Single substitutions in a nanobody modelled against a Rieske domain protein

The target is a Rieske domain-containing protein from Bacteroidota, or possibly one domain of it. The site combines several strands with their neighbouring loops.

Target sequence: MRRTKALLLFTLLLWMVSCVEEAPRFTVPYARVFFRVDLNGLDYDLTPFSYKIYLQGRRAGEATGYGGLLLFRRAEDLLFAYDLCCPHEDDRTVKVSPTSDGKAVCPKCGSVFVTIHGLGSVESGPSTEPLQLYQVRKESNLDAVFLITN

Starting nanobody, 126 residues: QVQLVETGGGLVQPGGSLRLSCTASGFTFSDYVMRWVRQAPGKGLEWLSGIMANGDLTTYADSVKGRFTISRDNAKNTLYLQMNSLQPDDTAVYFCAATTGFGGKSYTGQEGKHYWGQGTQVTVSS

Numbering is sequential along each chain. The target's strands contribute Phe49, Tyr51, Ile53 and Arg74, and its loops Asp45, Thr47, Ser100 and Asp101. All structures and binding outcomes here come from computed complexes, and none is measured. Each trial makes one substitution in the incumbent, the best binder design so far.

The first trial changes threonine 100 to aspartate in CDR3, giving a better predicted binder than the start. Both residues only graze target Ser100, so the contacts do not explain the gain. This variant becomes the incumbent.

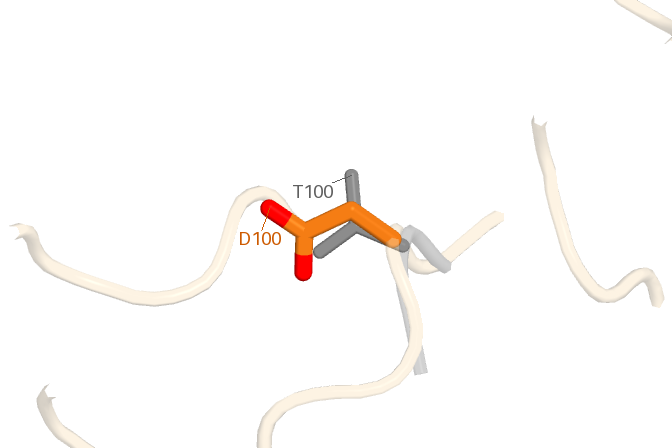
Binder threonine 100 to aspartate, with the old side chain gray and the new one orange; target residues, blue in other close-ups, are too distant to appear. Each close-up shows one of several predicted models, with close polar atoms joined by dashes; the description keeps to bonds found in a majority of the models.

With glycine 104 to glutamate in CDR3, binding is expected to stay level. Glutamate keeps the backbone hydrogen bond to target Asp45, packs against it and bonds to target Tyr44. Binder Lys105 and Thr108 gain contacts, but binder Tyr107 loses its packing on target Ile53 and Lys95, which may offset them. The incumbent stays.

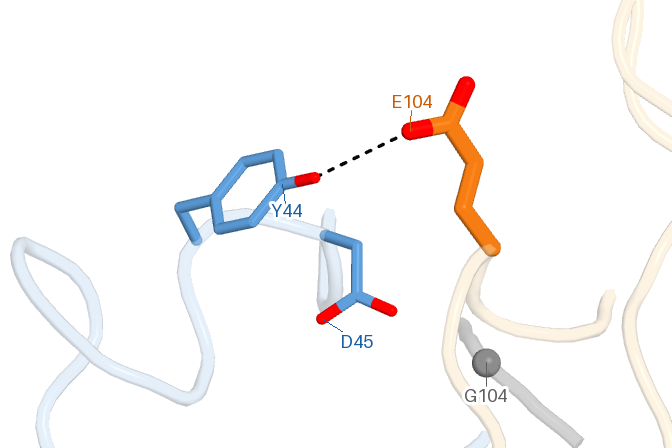
Glycine 104 to glutamate, with target Tyr44 and Asp45.

Changing glycine 103 to leucine in CDR3 yields a design predicted to perform like the incumbent. The backbone pairing with target Tyr51 survives, and leucine adds packing on target Asp45, Leu46 and Ser50. Losses elsewhere, including the bond from binder Gly104 to target Asp45, may cancel the benefit. Glycine is retained.

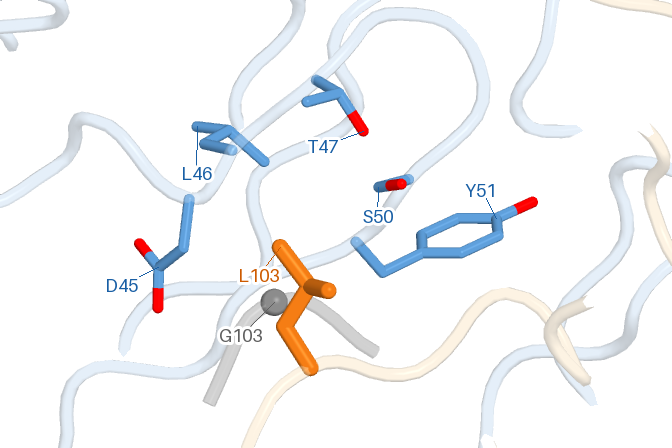
Glycine 103 to leucine, with target Asp45, Leu46, Ser50 and Tyr51.

The tyrosine 107 to lysine substitution in CDR3 reduces predicted affinity. Tyrosine lies against target Ile53, Leu55 and Lys95 and hydrogen bonds to target Ser97; lysine keeps all but the Leu55 contact. A flexible, positive chain probably suits this partly hydrophobic, lysine-bordered patch less well than a ring, and it is set aside.

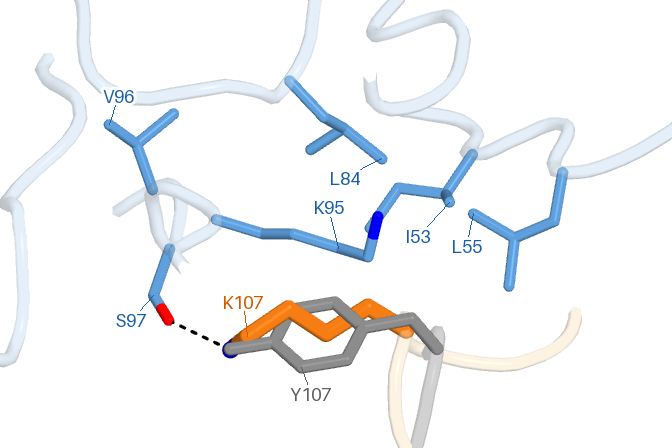
Tyrosine 107 to lysine, with target Ile53, Leu55, Lys95 and Ser97.

The next trial evaluates alanine 53 to tryptophan in CDR2, which hurts modelled binding. Alanine rests on target Ser100, their backbones hydrogen bonded. Tryptophan bonds to that serine's backbone without the same main-chain pairing and reaches target Asp101, while binder Met52 and Asn54 stop packing there. Its bulk seems to unsettle a close-fitting loop, and alanine stays.

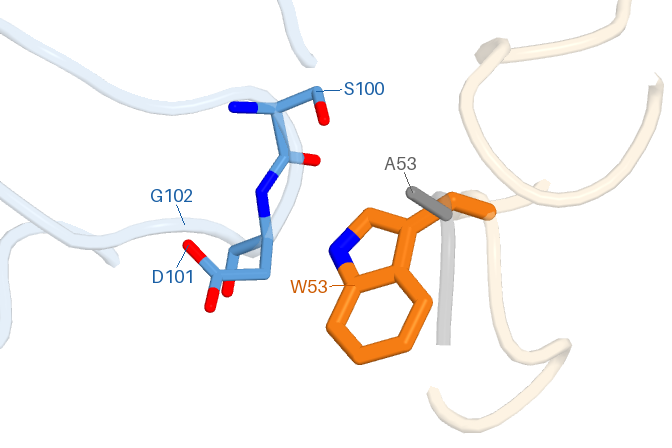
Alanine 53 to tryptophan, with target Ser100, Asp101 and Gly102.

The tyrosine 107 to phenylalanine variant is predicted to be as good a binder as the incumbent. Its ring packs against target Ile53 and Ser97, giving up the hydrogen bond and the contacts with target Leu55 and Lys95. The hydroxyl thus appears dispensable, although tyrosine is kept.

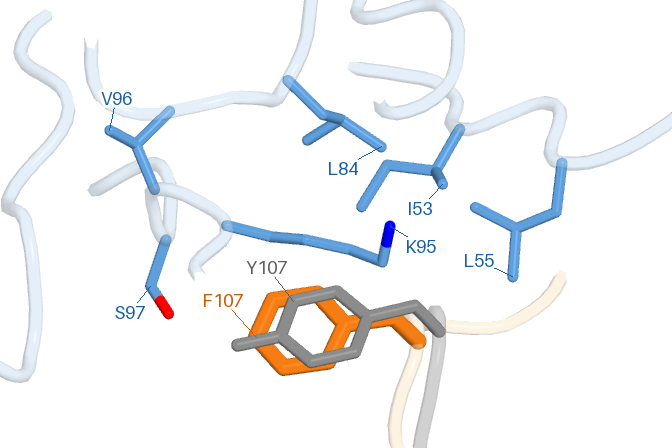
Tyrosine 107 to phenylalanine, with target Ile53, Leu55, Lys95 and Ser97.

With methionine 52 to tyrosine in CDR2, binding is expected to fall sharply. Methionine sits against target Phe49 and Asp101, whereas the variant cannot be placed reliably on the target, leaving its contacts unknown. A rigid ring may not fit where the flexible chain does. The incumbent stands.

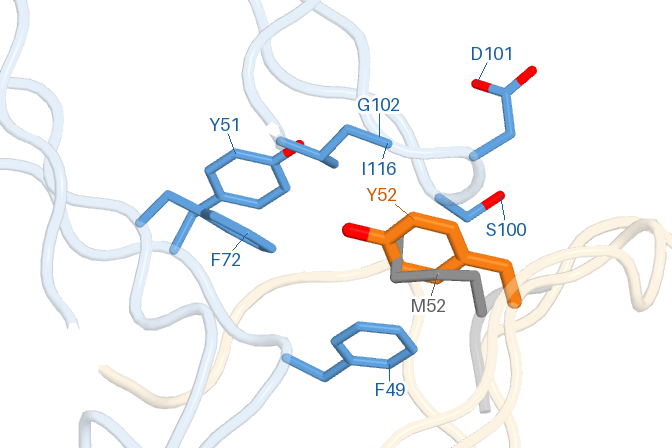
Methionine 52 to tyrosine, with target Phe49, Phe72, Asp101 and Gly102.

Changing glycine 104 to asparagine gives a design predicted to underperform the incumbent. Asparagine only brushes target Asp45 and lacks the backbone hydrogen bond that glycine and glutamate both make. That loss may matter when no new contacts compensate. Glycine remains.

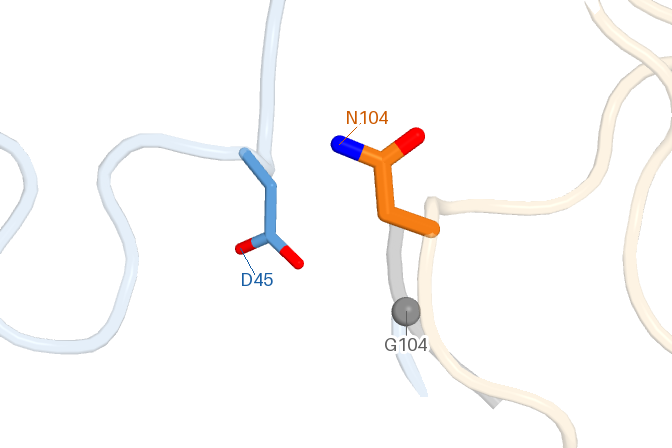
Glycine 104 to asparagine, with target Asp45.

The leucine 57 to glutamate substitution in CDR2 enhances predicted affinity. Leucine packs against target Phe49, Arg74 and Ile116. Glutamate preserves the two hydrophobic contacts and forms a salt bridge with the arginine, so the gain plausibly comes from matching a charge at little cost in packing. Glu57 joins Asp100 in the new incumbent.

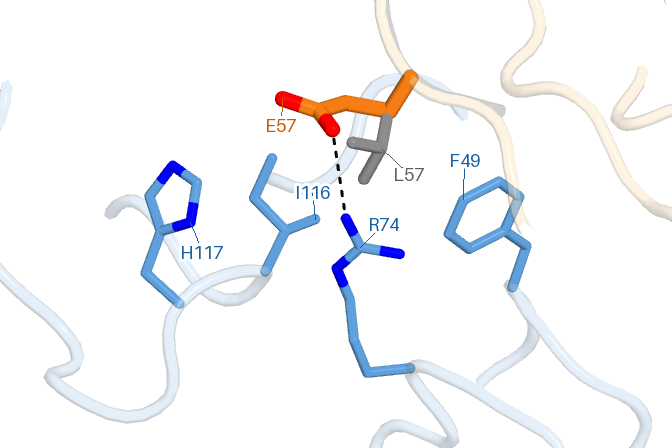
Leucine 57 to glutamate, with target Phe49, Arg74 and Ile116.

Binding is next evaluated for arginine 35 to valine in CDR1, which is predicted to hurt it greatly. Arginine lies against target Thr47 and hydrogen bonds to it. Valine, probably too short and with no polar side-chain group, makes no consistent contact, and binder Glu57 also loses its packing on target Phe49. Arginine is kept.

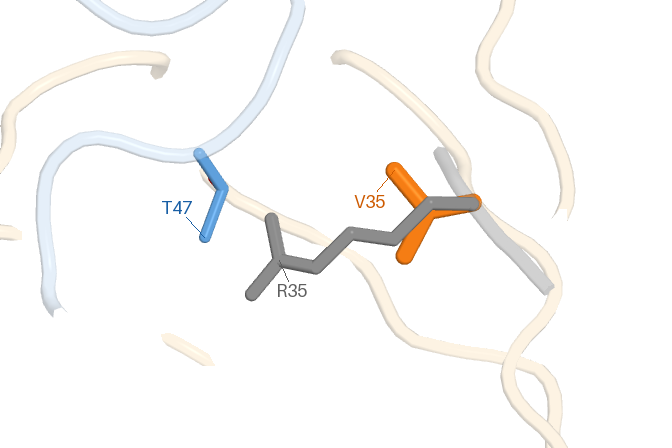
Arginine 35 to valine, with target Thr47.

The serine 106 to leucine variant, in CDR3, is a worse predicted binder than the incumbent. Serine just reaches target Ile53, while leucine finds no stable partner. Binder Arg35 trades packing on target Thr47 for hydrogen bonds to target Pro48 and Ser50, and binder Met52 gains target Phe72. These shifts do not clearly explain the decline. Serine stays.

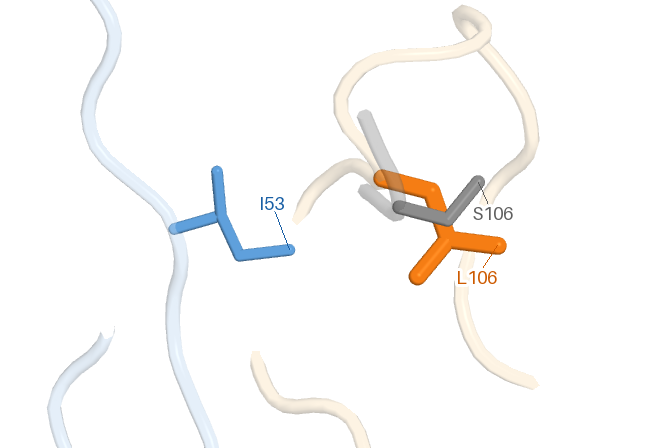
Serine 106 to leucine, with target Ile53.

With threonine 59 to arginine in CDR2, binding is expected to decrease steeply. Both residues contact target Phe49, but arginine also lies against target Arg74, bonding to its backbone while bringing two positive charges together. Binder Ala53 and Asn54 lose their hydrogen bonds to target Ser100 and Asp101. Repulsion and a disturbed loop are likely causes, and the substitution is dropped.

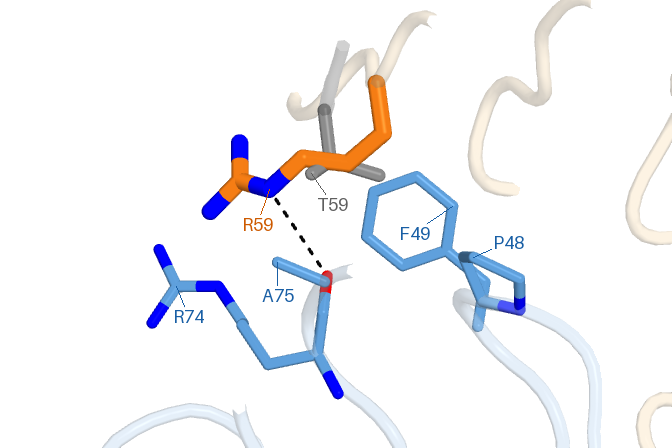
Threonine 59 to arginine, with target Phe49 and Arg74.

A design changing arginine 35 to histidine underperforms the incumbent in the prediction. Histidine skims target Thr47 and Pro48 without arginine's hydrogen bond, and binder Val33, Ala53 and Asn54 lose contacts with target Ser100 or Asp101. As with valine, insufficient reach may be responsible. The incumbent is unchanged.

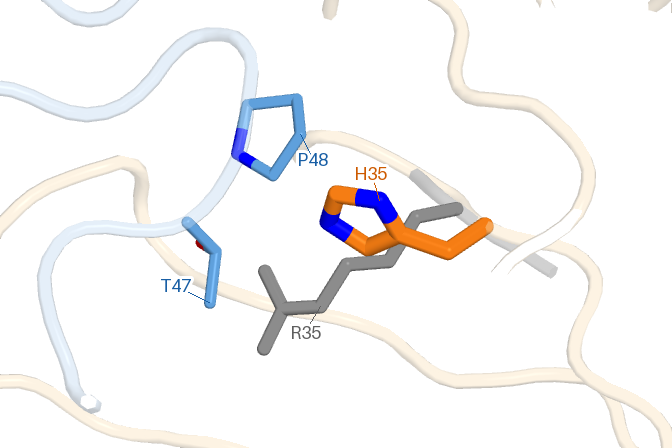
Arginine 35 to histidine, with target Thr47 and Pro48.

The alanine 53 to histidine substitution lowers computed affinity. Histidine contacts target Asp101 but forfeits both packing and backbone pairing with target Ser100, while binder Val33 and Asn54 lose their hold on the same loop. Together with tryptophan, it suggests there is little room here, and alanine is retained.

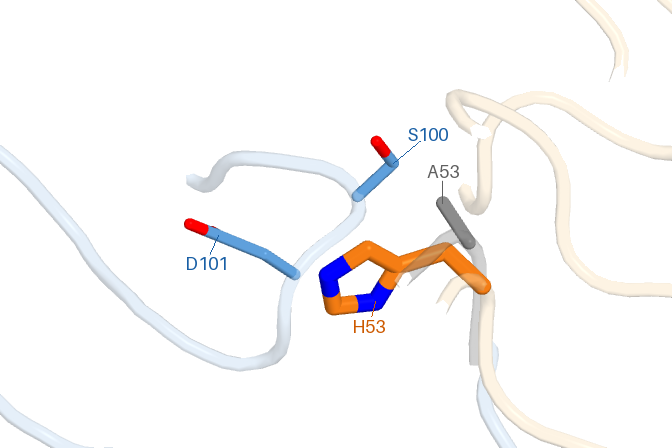
Alanine 53 to histidine, with target Ser100 and Asp101.

The next trial tests phenylalanine 102 to leucine in CDR3, which helps modelled binding. Phenylalanine rests on target Pro98, whereas leucine packs against target Tyr51 and Ile53. The smaller, branched side chain may reinforce the neighbouring backbone pairing with that strand. Binder Asp62 also comes near the like-charged target Glu76, yet the variant becomes the incumbent.

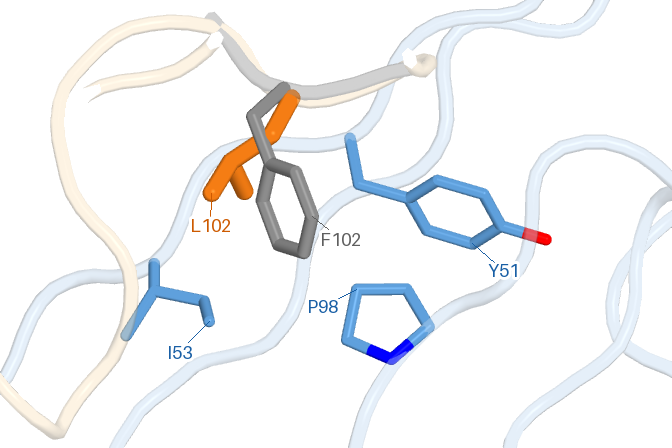
Phenylalanine 102 to leucine, with target Tyr51, Ile53 and Pro98.

The glycine 50 to lysine variant, in CDR2, is a far worse predicted binder than the incumbent. Glycine makes only marginal contact with target Phe49, and the variant yields no trustworthy binding geometry. Lack of room for a long, charged chain is one possible reason. Glycine stays.

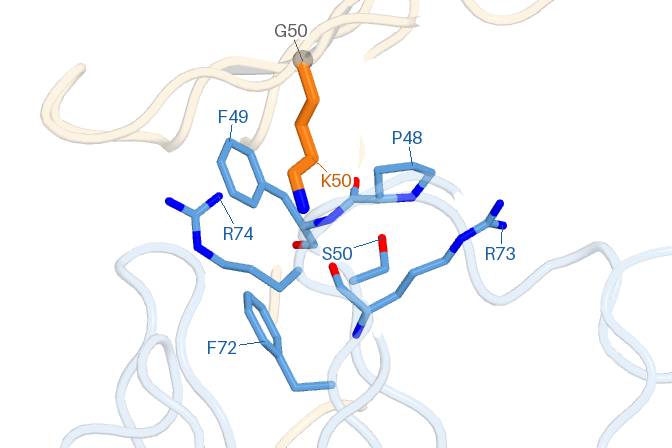
Glycine 50 to lysine, laid onto the incumbent's pose, with target Pro48, Phe49 and Arg74.

With tyrosine 107 to histidine, binding is expected to hold steady. In this incumbent, tyrosine packs against target Ile53, Leu55, Leu84, Lys95 and Ser97 and hydrogen bonds to the last two. Histidine keeps only the packing on target Leu55, Leu84 and Lys95, again suggesting that a ring matters more than those bonds. Tyrosine is retained.

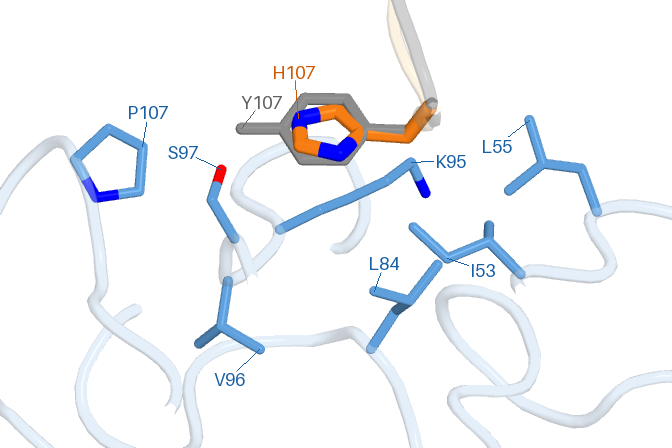
Tyrosine 107 to histidine, with target Ile53, Leu55, Leu84, Lys95 and Ser97.

Changing isoleucine 51 to histidine in CDR2 gives a design predicted to fall short of the incumbent. Both residues scarcely meet target Phe49, so the effect is probably indirect. Binder Asn54 loses its contacts with target Asp101, and binder Trp47 its packing on target Glu76, although binder Asp62 gains a backbone hydrogen bond to that glutamate. Isoleucine is kept.

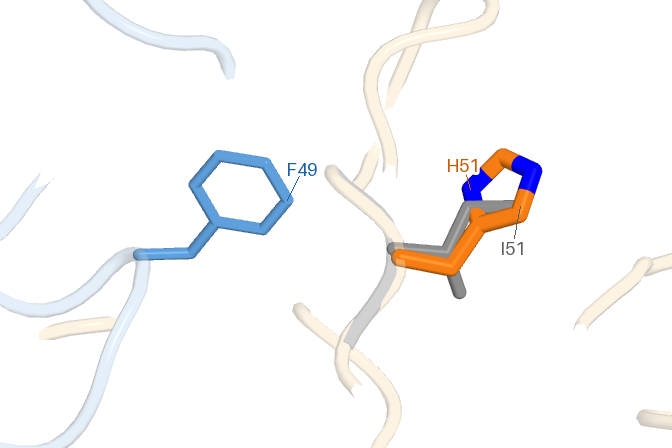
Isoleucine 51 to histidine, with target Phe49.

The best design overall carries threonine 100 to aspartate, leucine 57 to glutamate and phenylalanine 102 to leucine. It is predicted to bind far better than the start, and its interface is modelled with confidence.

Final sequence: QVQLVETGGGLVQPGGSLRLSCTASGFTFSDYVMRWVRQAPGKGLEWLSGIMANGDETTYADSVKGRFTISRDNAKNTLYLQMNSLQPDDTAVYFCAATDGLGGKSYTGQEGKHYWGQGTQVTVSS

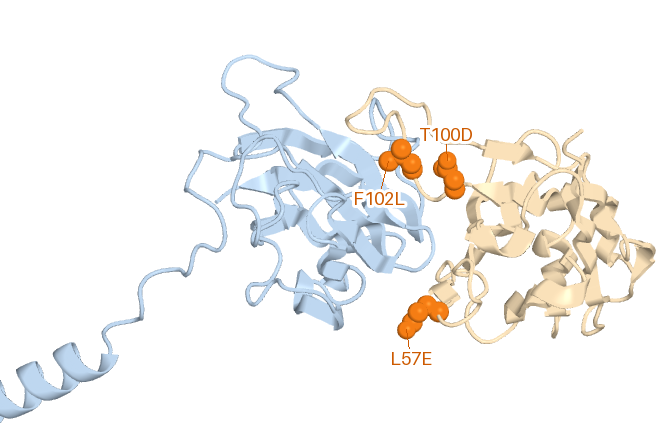
The whole final complex, with the target pale blue, the binder pale orange and the side chains that differ from the start as orange spheres.

The predictions favor a binder whose CDR3 pairs with the backbone of target Tyr51 through positions 101 and 103. Leucine is preferred between them, packing on target Tyr51 and Ile53, and aspartate at 100 for reasons the contacts leave open. Binder position 107 accepts any of the rings tried, whether tyrosine, phenylalanine or histidine. Around target Phe49, the favored binder residues are a flexible Met52, a compact Thr59 and an acidic Glu57 paired with target Arg74. Binder Ala53 and Asn54 fit closely against the target's Ser100 and Asp101 loop, while the long binder Arg35 reaches target Thr47.

The largest predicted penalties come from valine at binder position 35, lysine at 50, tyrosine at 52 and arginine at 59. Also disfavored are histidine at 35 or 51, bulky rings at 53, asparagine at 104, leucine at 106 and lysine at 107. Extra side-chain contacts at 103 or 104 bring no predicted gain, so a new contact is best weighed against what the rest of the interface gives up.